Student: The target is an HTH HARE-type domain-containing protein from Mycoplasmopsis: MKESGGCMKTMLSIALEYISEKSKDGKNIKFNDIFKEIKANLNDKWVAEAENKNLDFKDLETNKKGELYRLLTVDSRFVHKGNNEWTIRNGFEINK

The starting binder is this nanobody: QVQLVESGGGLVQAGDSLRLSCAASGRTFSILAMAWFRQAPGKEREFVAAIIPEIEAPYYADSVRGRFTISKDNAKNTVNLRMNSLKSEDTAIYYCAAMSDFRKLTPSDRSSYYYWGQGTQVTVSS

Modelled complex:
Amino acid sequence: MKESGGCMKTMLSIALEYISEKSKDGKNIKFNDIFKEIKANLNDKWVAEAENKNLDFKDLETNKKGELYRLLTVDSRFVHKGNNEWTIRNGFEINK
Amino acid sequence: QVQLVESGGGLVQAGDSLRLSCAASGRTFSILAMAWFRQAPGKEREFVAAIIPEIEAPYYADSVRGRFTISKDNAKNTVNLRMNSLKSEDTAIYYCAAMSDFRKLTPSDRSSYYYWGQGTQVTVSS
């Protein structure tokens, strides 16, 4: 189990941690791999959200992909490498 | 700075299909999302479909879900709207729109879009 209920993981924090770890070898990270990691951490919350809002889960999941894409484009810690691949700025420290 | 040109509108019969295209030119590298809106006589401009091209994430209004498909052209700054099973209620001027800034708005929100085409008429006769 990844964490206790006393520390909330966010889409942003999961993305920062995942990309930082996976890019250590100088590799760029595909958007879909980042999203898979986020979904693995947040899927139960997303299911509950879809039920509470009376939304189809596929539609909610598409919205979450858009939200991830937005976060990657607006946060200066992420670097877009083209071909929907991403990395993190060198020397950048991950904050909690 | 971004120009949008719609094409593909016309007169069709109920049940027919039609394909709209929107070509973007100018500073297209800044475009994050493109959308189609429509406006029937006497009504406000309403959301139809949107796409975030790089992730190919489509969004649809409930009234068109399952009948319309938005897609991007891989080789061009063009998005297409394939409209199947057209109804008379789909009669409207269809506008292409683009946004370059994801600040606080969703792809379905009209106020998110700063660039607009001049529109193309779609008329569905019964």

Tutor: Every structure and binding outcome here is predicted, not measured.

Student: Numbering sequentially along each chain, tell me whether threonine in place of the binder's Ala33, with aspartate in place of Glu54, affects binding.

Tutor: It seems to: predicted binding weakens, with no reliable pose. Ala33 in CDR1 has no steady contact, but Glu54 in CDR2 hydrogen-bonds to the target's Tyr69, His80 and Asn84 backbone. Aspartate keeps the charge but may be too short. The starting design remains our template, the best so far.

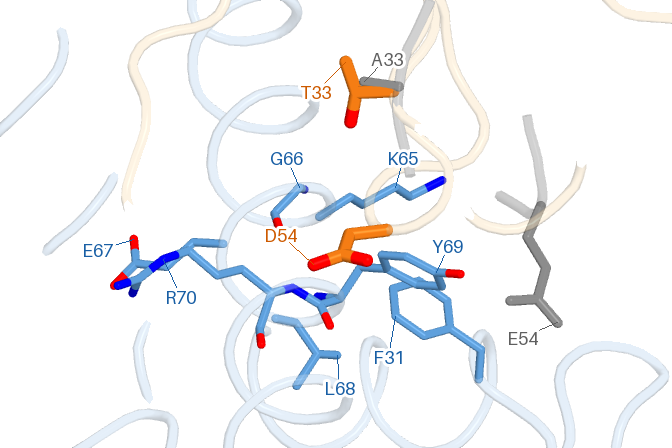
Asp54 and Thr33 overlaid on the template's pose near target Phe31 and Tyr69, with old side chains gray, new ones orange and target residues blue. Only one of the repeated predictions is pictured each time, with dashes for its possible hydrogen bonds; the text counts only contacts that most of the models share.

Student: With valine in place of Glu54 and phenylalanine in place of Tyr59, how does the binder compare?

Tutor: It is predicted to bind far worse, and cannot be placed confidently. Valine's side chain cannot hydrogen-bond as glutamate's does. Tyr59, also in CDR2, rests against target Thr62 and Asn63, and losing its hydroxyl may contribute.

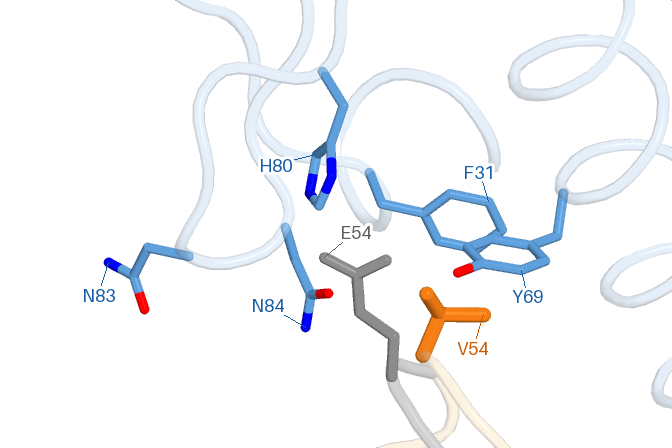
Valine in place of Glu54, near target Tyr69, His80 and Asn84.

Student: True or false: aspartate in place of Glu54, with serine in place of Arg103, would boost affinity.

Tutor: False; predicted affinity falls sharply, and the pose is uncertain. Arg103 in CDR3 has no steady contact to lose, so suspicion again falls on the shortened acid, though the partner mutation may matter too.

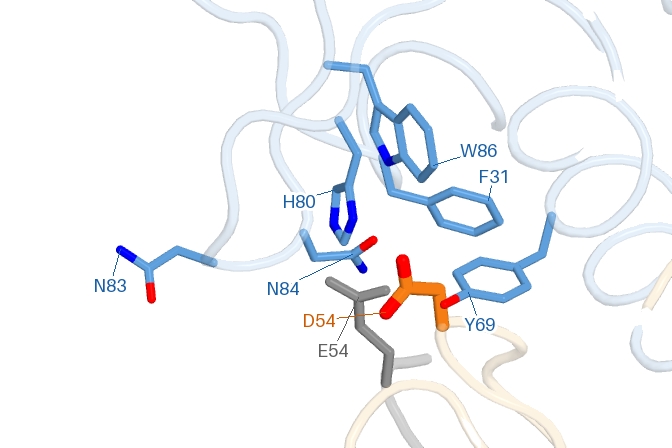
Asp54 overlaid on the template's pose, near target Tyr69, His80 and Asn84.

Student: Is tryptophan in place of Tyr59, with threonine in place of Lys104, an improvement or a regression?

Tutor: A predicted improvement, and our new template. Trp59 hydrogen-bonds to target Asn63 and lies against Gly66, where the lack of a side chain plausibly leaves room for a broad ring. Lys104 in CDR3 only grazes target Arg70, and Thr104 has no steady contact. Removing a positive charge near that arginine could also help.

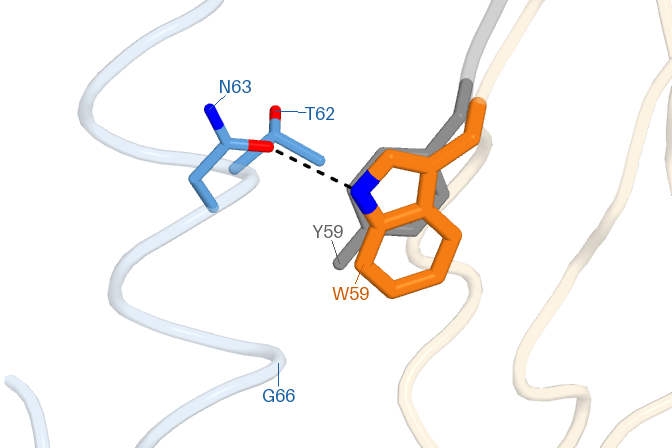
Tryptophan in place of Tyr59, beside target Thr62, Asn63 and Gly66.

Student: Does threonine in place of Trp59, with phenylalanine in place of Arg103, affect binding?

Tutor: It seems to: modelled binding weakens greatly, leaving no dependable pose. Threonine is probably too small to span target Asn63 and Gly66 as tryptophan does. Arg103 has no steady contact, so phenylalanine's part is unclear.

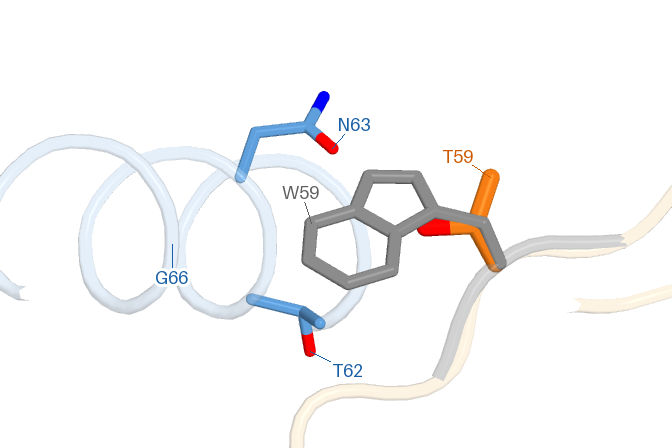
Thr59 overlaid on the template's pose, near target Thr62, Asn63 and Gly66.

Student: How does the binder fare with threonine in place of Ile52 and phenylalanine in place of Glu54?

Tutor: Far worse than the template in the prediction, with its position unresolved. Ile52 in CDR2 presses against target Tyr69. Threonine offers that ring less nonpolar surface, while phenylalanine cannot supply Glu54's hydrogen bonds.

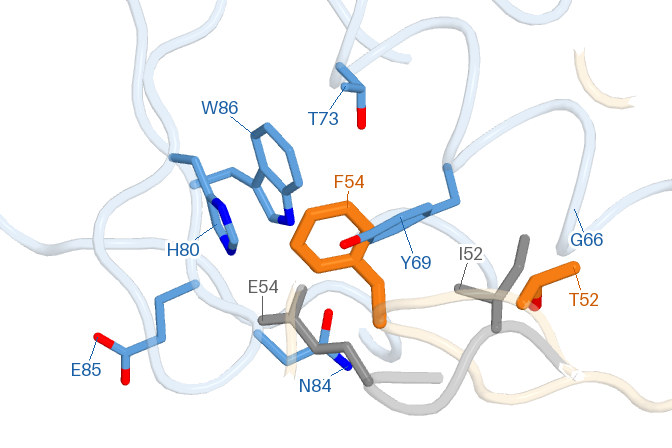
Phe54 and Thr52 overlaid on the template's pose, near target Tyr69, His80 and Asn84.

Student: True or false: tyrosine in place of Trp59, with isoleucine in place of Phe102, would raise affinity.

Tutor: False; computed affinity drops steeply, and no clear pose emerges. Phe102 in CDR3 covers target Tyr69, Arg70 and Thr73, and branched isoleucine may fit that helix surface poorly. The starting design holds its pose with Tyr59, so that reversal seems an incomplete explanation.

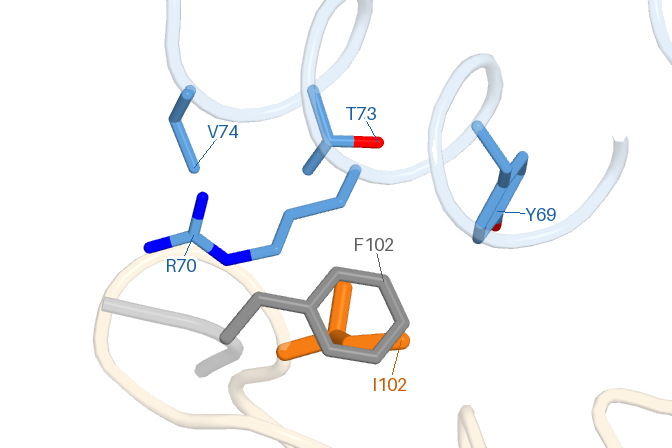
Isoleucine in place of Phe102, near target Tyr69, Arg70 and Thr73.

Student: Is leucine in place of Ile55, with serine in place of Ala57, a gain or a loss?

Tutor: A large predicted loss, without a trustworthy pose. Both sit in CDR2, where Ile55 nestles among target Phe31, Lys65 and Tyr69, and Ala57 brushes Thr62. Different branching or added polarity might disturb the loop, but we cannot separate them.

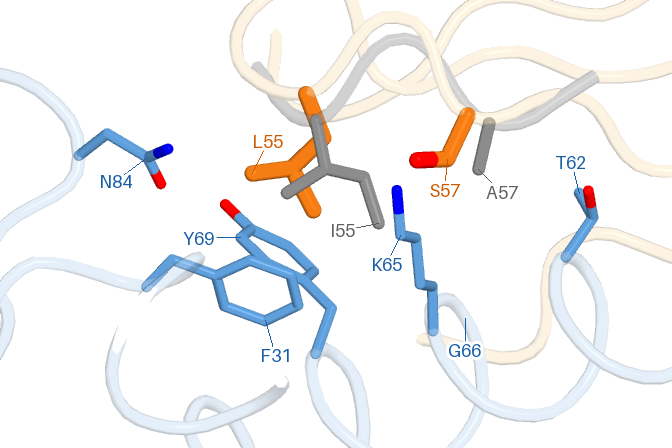
Leu55 and Ser57 near target Phe31, Thr62, Lys65 and Tyr69.

Student: Tell me whether proline in place of Phe102, with tyrosine in place of Thr106, affects binding.

Tutor: It seems to: predicted binding improves, and this becomes the template. Pro102 leaves target Tyr69 and Arg70 to sit against Thr73 and Val74. Tyr106, in CDR3, packs against target Arg70, where threonine had no steady contact, and the binder's Leu105 now reaches Tyr69. Proline may shape the loop, and aromatic rings pair well with arginine, but the credit belongs to the pair.

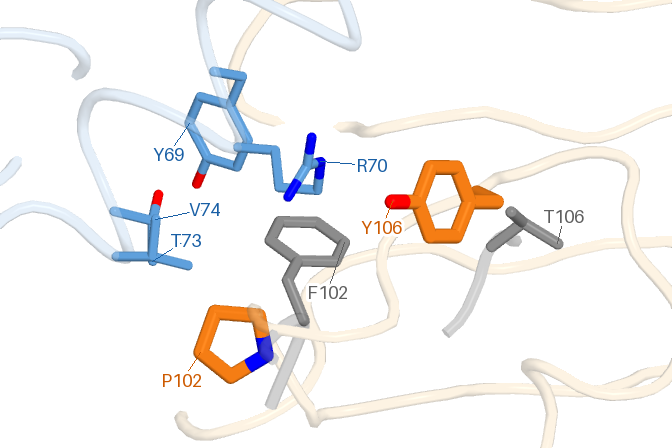
Pro102 and Tyr106 beside target Tyr69, Arg70, Thr73 and Val74.

Student: Following asparagine in place of Glu54 and tryptophan in place of Ile55, how does binding compare?

Tutor: It is expected to be far worse, and the pose is doubtful. Asparagine can hydrogen-bond, but lacks glutamate's reach and charge. Tryptophan may crowd the space Ile55 fills between target Phe31, Lys65 and Tyr69.

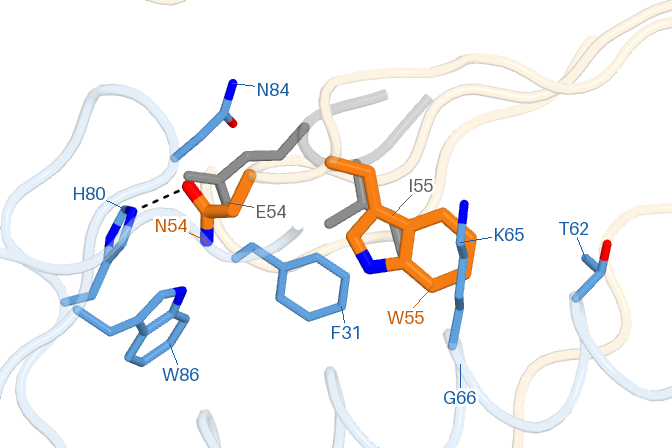
Trp55 and Asn54 near target Phe31, Lys65, His80 and Asn84.

Student: True or false: phenylalanine in place of Leu32, with tryptophan in place of Tyr106, would boost affinity.

Tutor: False; predicted affinity goes down a long way. Leu32 in CDR1 only skims target Tyr69, whereas Phe32 packs against Tyr69 and Arg70. Trp106 keeps target Arg70 and adds Glu67. However, the binder's Leu105 loses Tyr69, so the bigger rings may displace a better contact.

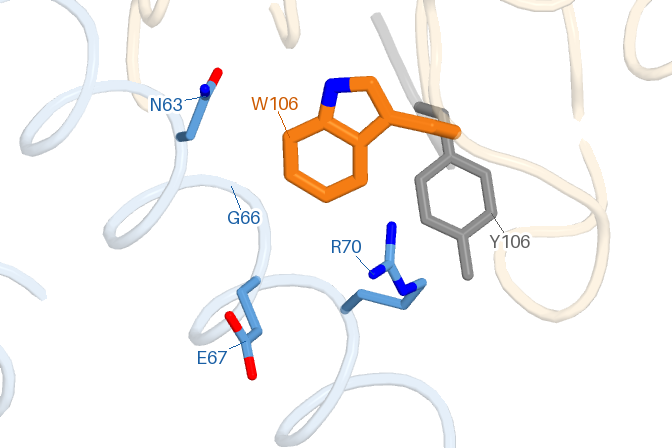
Tryptophan in place of Tyr106, near target Glu67 and Arg70.

Student: Is tyrosine in place of Trp59, with tryptophan in place of Arg103, an improvement or a regression?

Tutor: A large modelled regression, with no convincing pose. Trp59 here covers target Thr62 and Gly66 and hydrogen-bonds to Asn63, which tyrosine may not reproduce. Arg103 lightly touches target Arg70 and Val74, where a rigid, bulky ring may not fit.

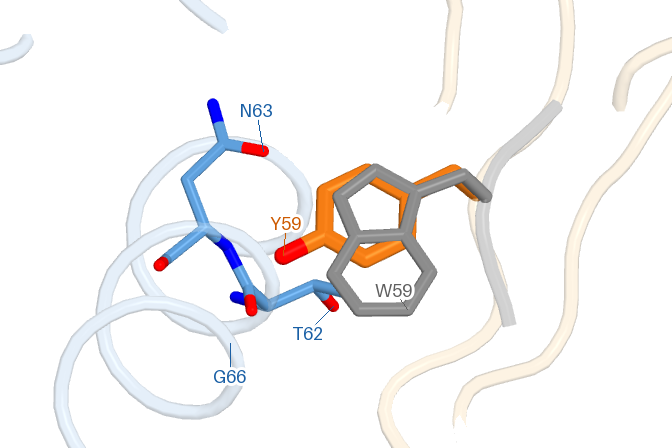
Tyr59 overlaid on the template's pose, near target Thr62, Asn63 and Gly66.

Student: Does valine in place of Arg103, with tryptophan in place of Tyr106, change binding?

Tutor: It seems to: predicted binding weakens greatly. Val103 keeps only a faint touch on target Val74, and Trp106 has no steady contact, giving up Tyr106's packing against Arg70. Both Trp106 variants fare badly, suggesting tyrosine fits better, though each carries another mutation.

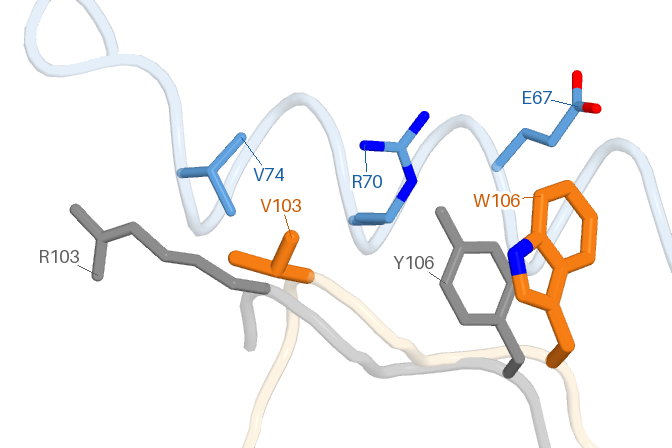
Trp106 and Val103 near target Glu67, Arg70 and Val74.

Student: How does the binder compare with arginine in place of Glu54 and phenylalanine in place of Leu105?

Tutor: It is computed to bind far worse, with no settled placement. Arginine reverses the charge and offers donors where glutamate accepts hydrogen bonds. Leu105 lies against target Tyr69 and Arg70, where phenylalanine may be too large.

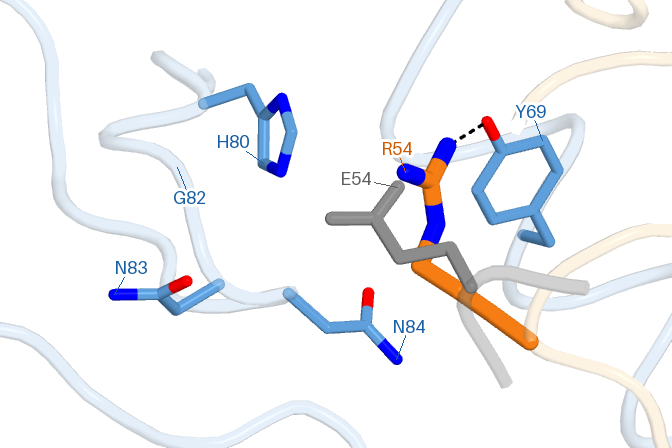
Arginine in place of Glu54, near target Tyr69, His80 and Asn84.

Student: True or false: valine in place of Ile52, with arginine in place of Glu54, would increase affinity.

Tutor: False; expected affinity plunges, and again the pose is unreliable. Valine may thin the packing against target Tyr69. Arginine now fares badly with two different partners, supporting the inference that this site prefers glutamate.

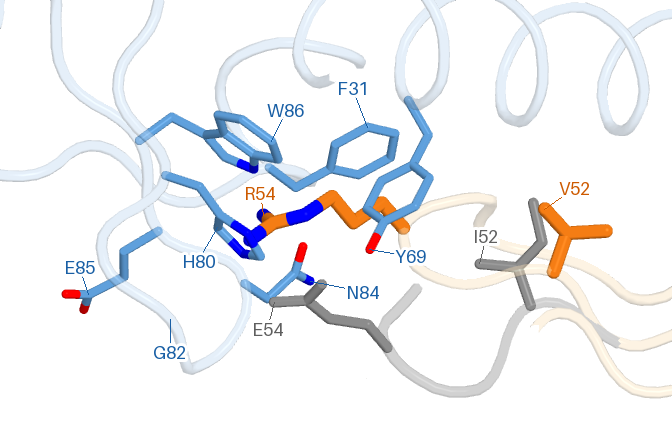
Arg54 and Val52 overlaid on the template's pose, near target Tyr69, His80 and Asn84.

Student: Is leucine in place of both Ile55 and Pro102 an advance or a setback?

Tutor: A large predicted setback. Leu55 keeps target Phe31, Lys65 and Tyr69, but Leu102 trades Thr73 and Val74 for Gly66 and Tyr69. The pose shifts: the binder's Ile52 loses target Tyr69, and Glu54 loses its packing and hydrogen bond with Asn84. Removing proline's constraint may be responsible, though Leu55 is not cleared.

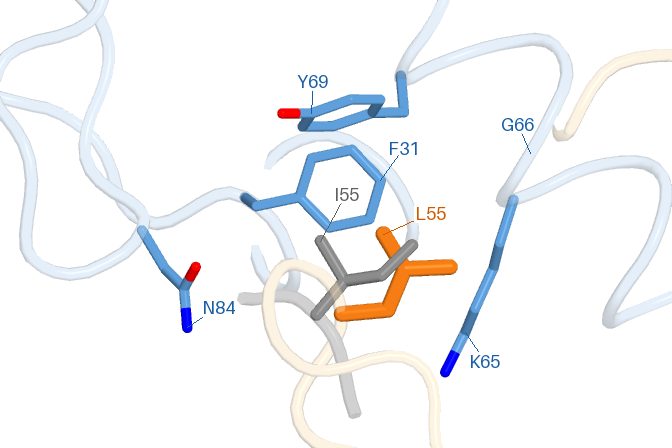
Leucine in place of Ile55, beside target Phe31, Lys65 and Tyr69.

Student: Tell me whether leucine in place of Ile52, with isoleucine in place of Leu105, affects binding.

Tutor: It seems to: modelled binding is much weaker, and the pose is undetermined. Both original residues touch target Tyr69, and Leu105 also meets Arg70. Size and greasiness are unchanged, so side-chain shape probably matters at one or both positions.

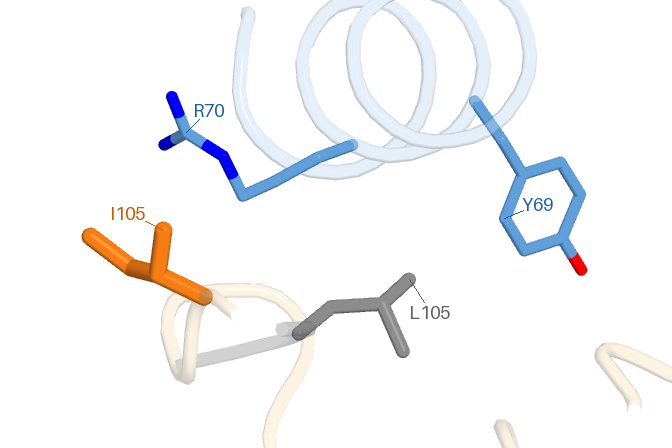
Ile105 overlaid on the template's pose, near target Tyr69 and Arg70.

Student: With threonine in place of Pro58 and asparagine in place of Ser112, how does the binder compare?

Tutor: It is predicted to bind better, and becomes the template. Position 58 in CDR2 just grazes target Thr62 before and after, and position 112 in CDR3 has no steady contact, so their own contacts don't explain the gain. The backbone of the binder's Leu105 gains a hydrogen bond to target Arg70, perhaps through a small loop adjustment.

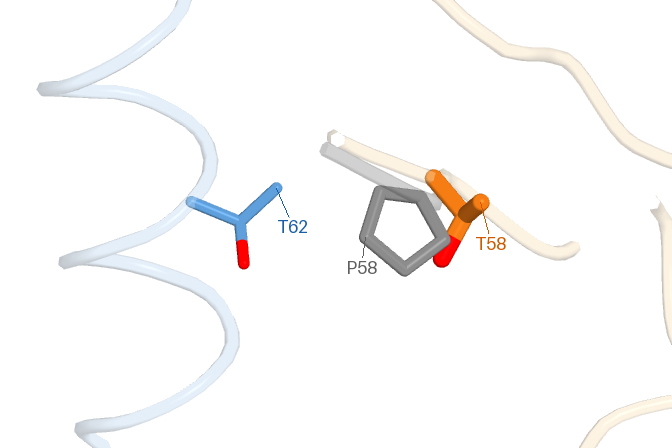
Threonine in place of Pro58, beside target Thr62.

Student: Which design is best overall?

Tutor: That one, carrying Thr58, Trp59, Pro102, Thr104, Tyr106 and Asn112. It has a confident interface and is predicted to bind far better than the start: QVQLVESGGGLVQAGDSLRLSCAASGRTFSILAMAWFRQAPGKEREFVAAIIPEIEATWYADSVRGRFTISKDNAKNTVNLRMNSLKSEDTAIYYCAAMSDPRTLYPSDRSNYYYWGQGTQVTVSS

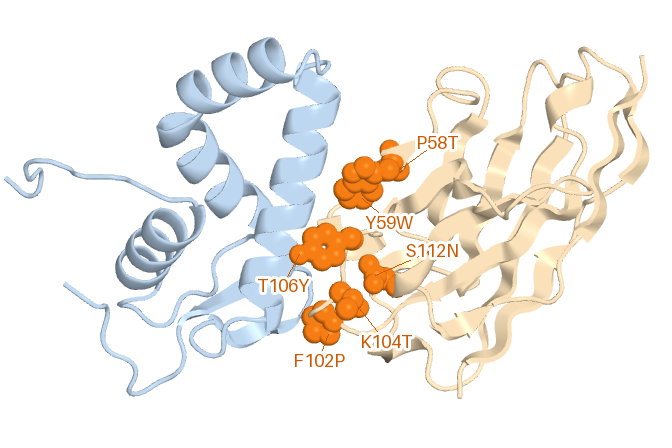
The whole final complex, target pale blue and binder pale orange, with side chains that differ from the start as orange spheres.

Student: What does this target want from a binder?

Tutor: The predictions favor surrounding target Tyr69 with aliphatic side chains: the binder's Ile52, Leu105 and Ile55, the last also meeting target Phe31 and Lys65. They favor glutamate at binder position 54, hydrogen-bonding to target Tyr69, His80 and Asn84, and tryptophan at 59, against target Thr62, Asn63 and Gly66. The binder's framework Arg65 keeps a salt bridge to target Asp59. In CDR3, they favor compact Pro102 on target Thr73, Arg103 on Val74, and Tyr106 with Leu105 on Arg70.

They disfavor replacing the binder's Glu54, shrinking Trp59, enlarging Tyr106, and even conservative swaps around target Tyr69. Since every step pairs two mutations, each single-position preference remains an inference.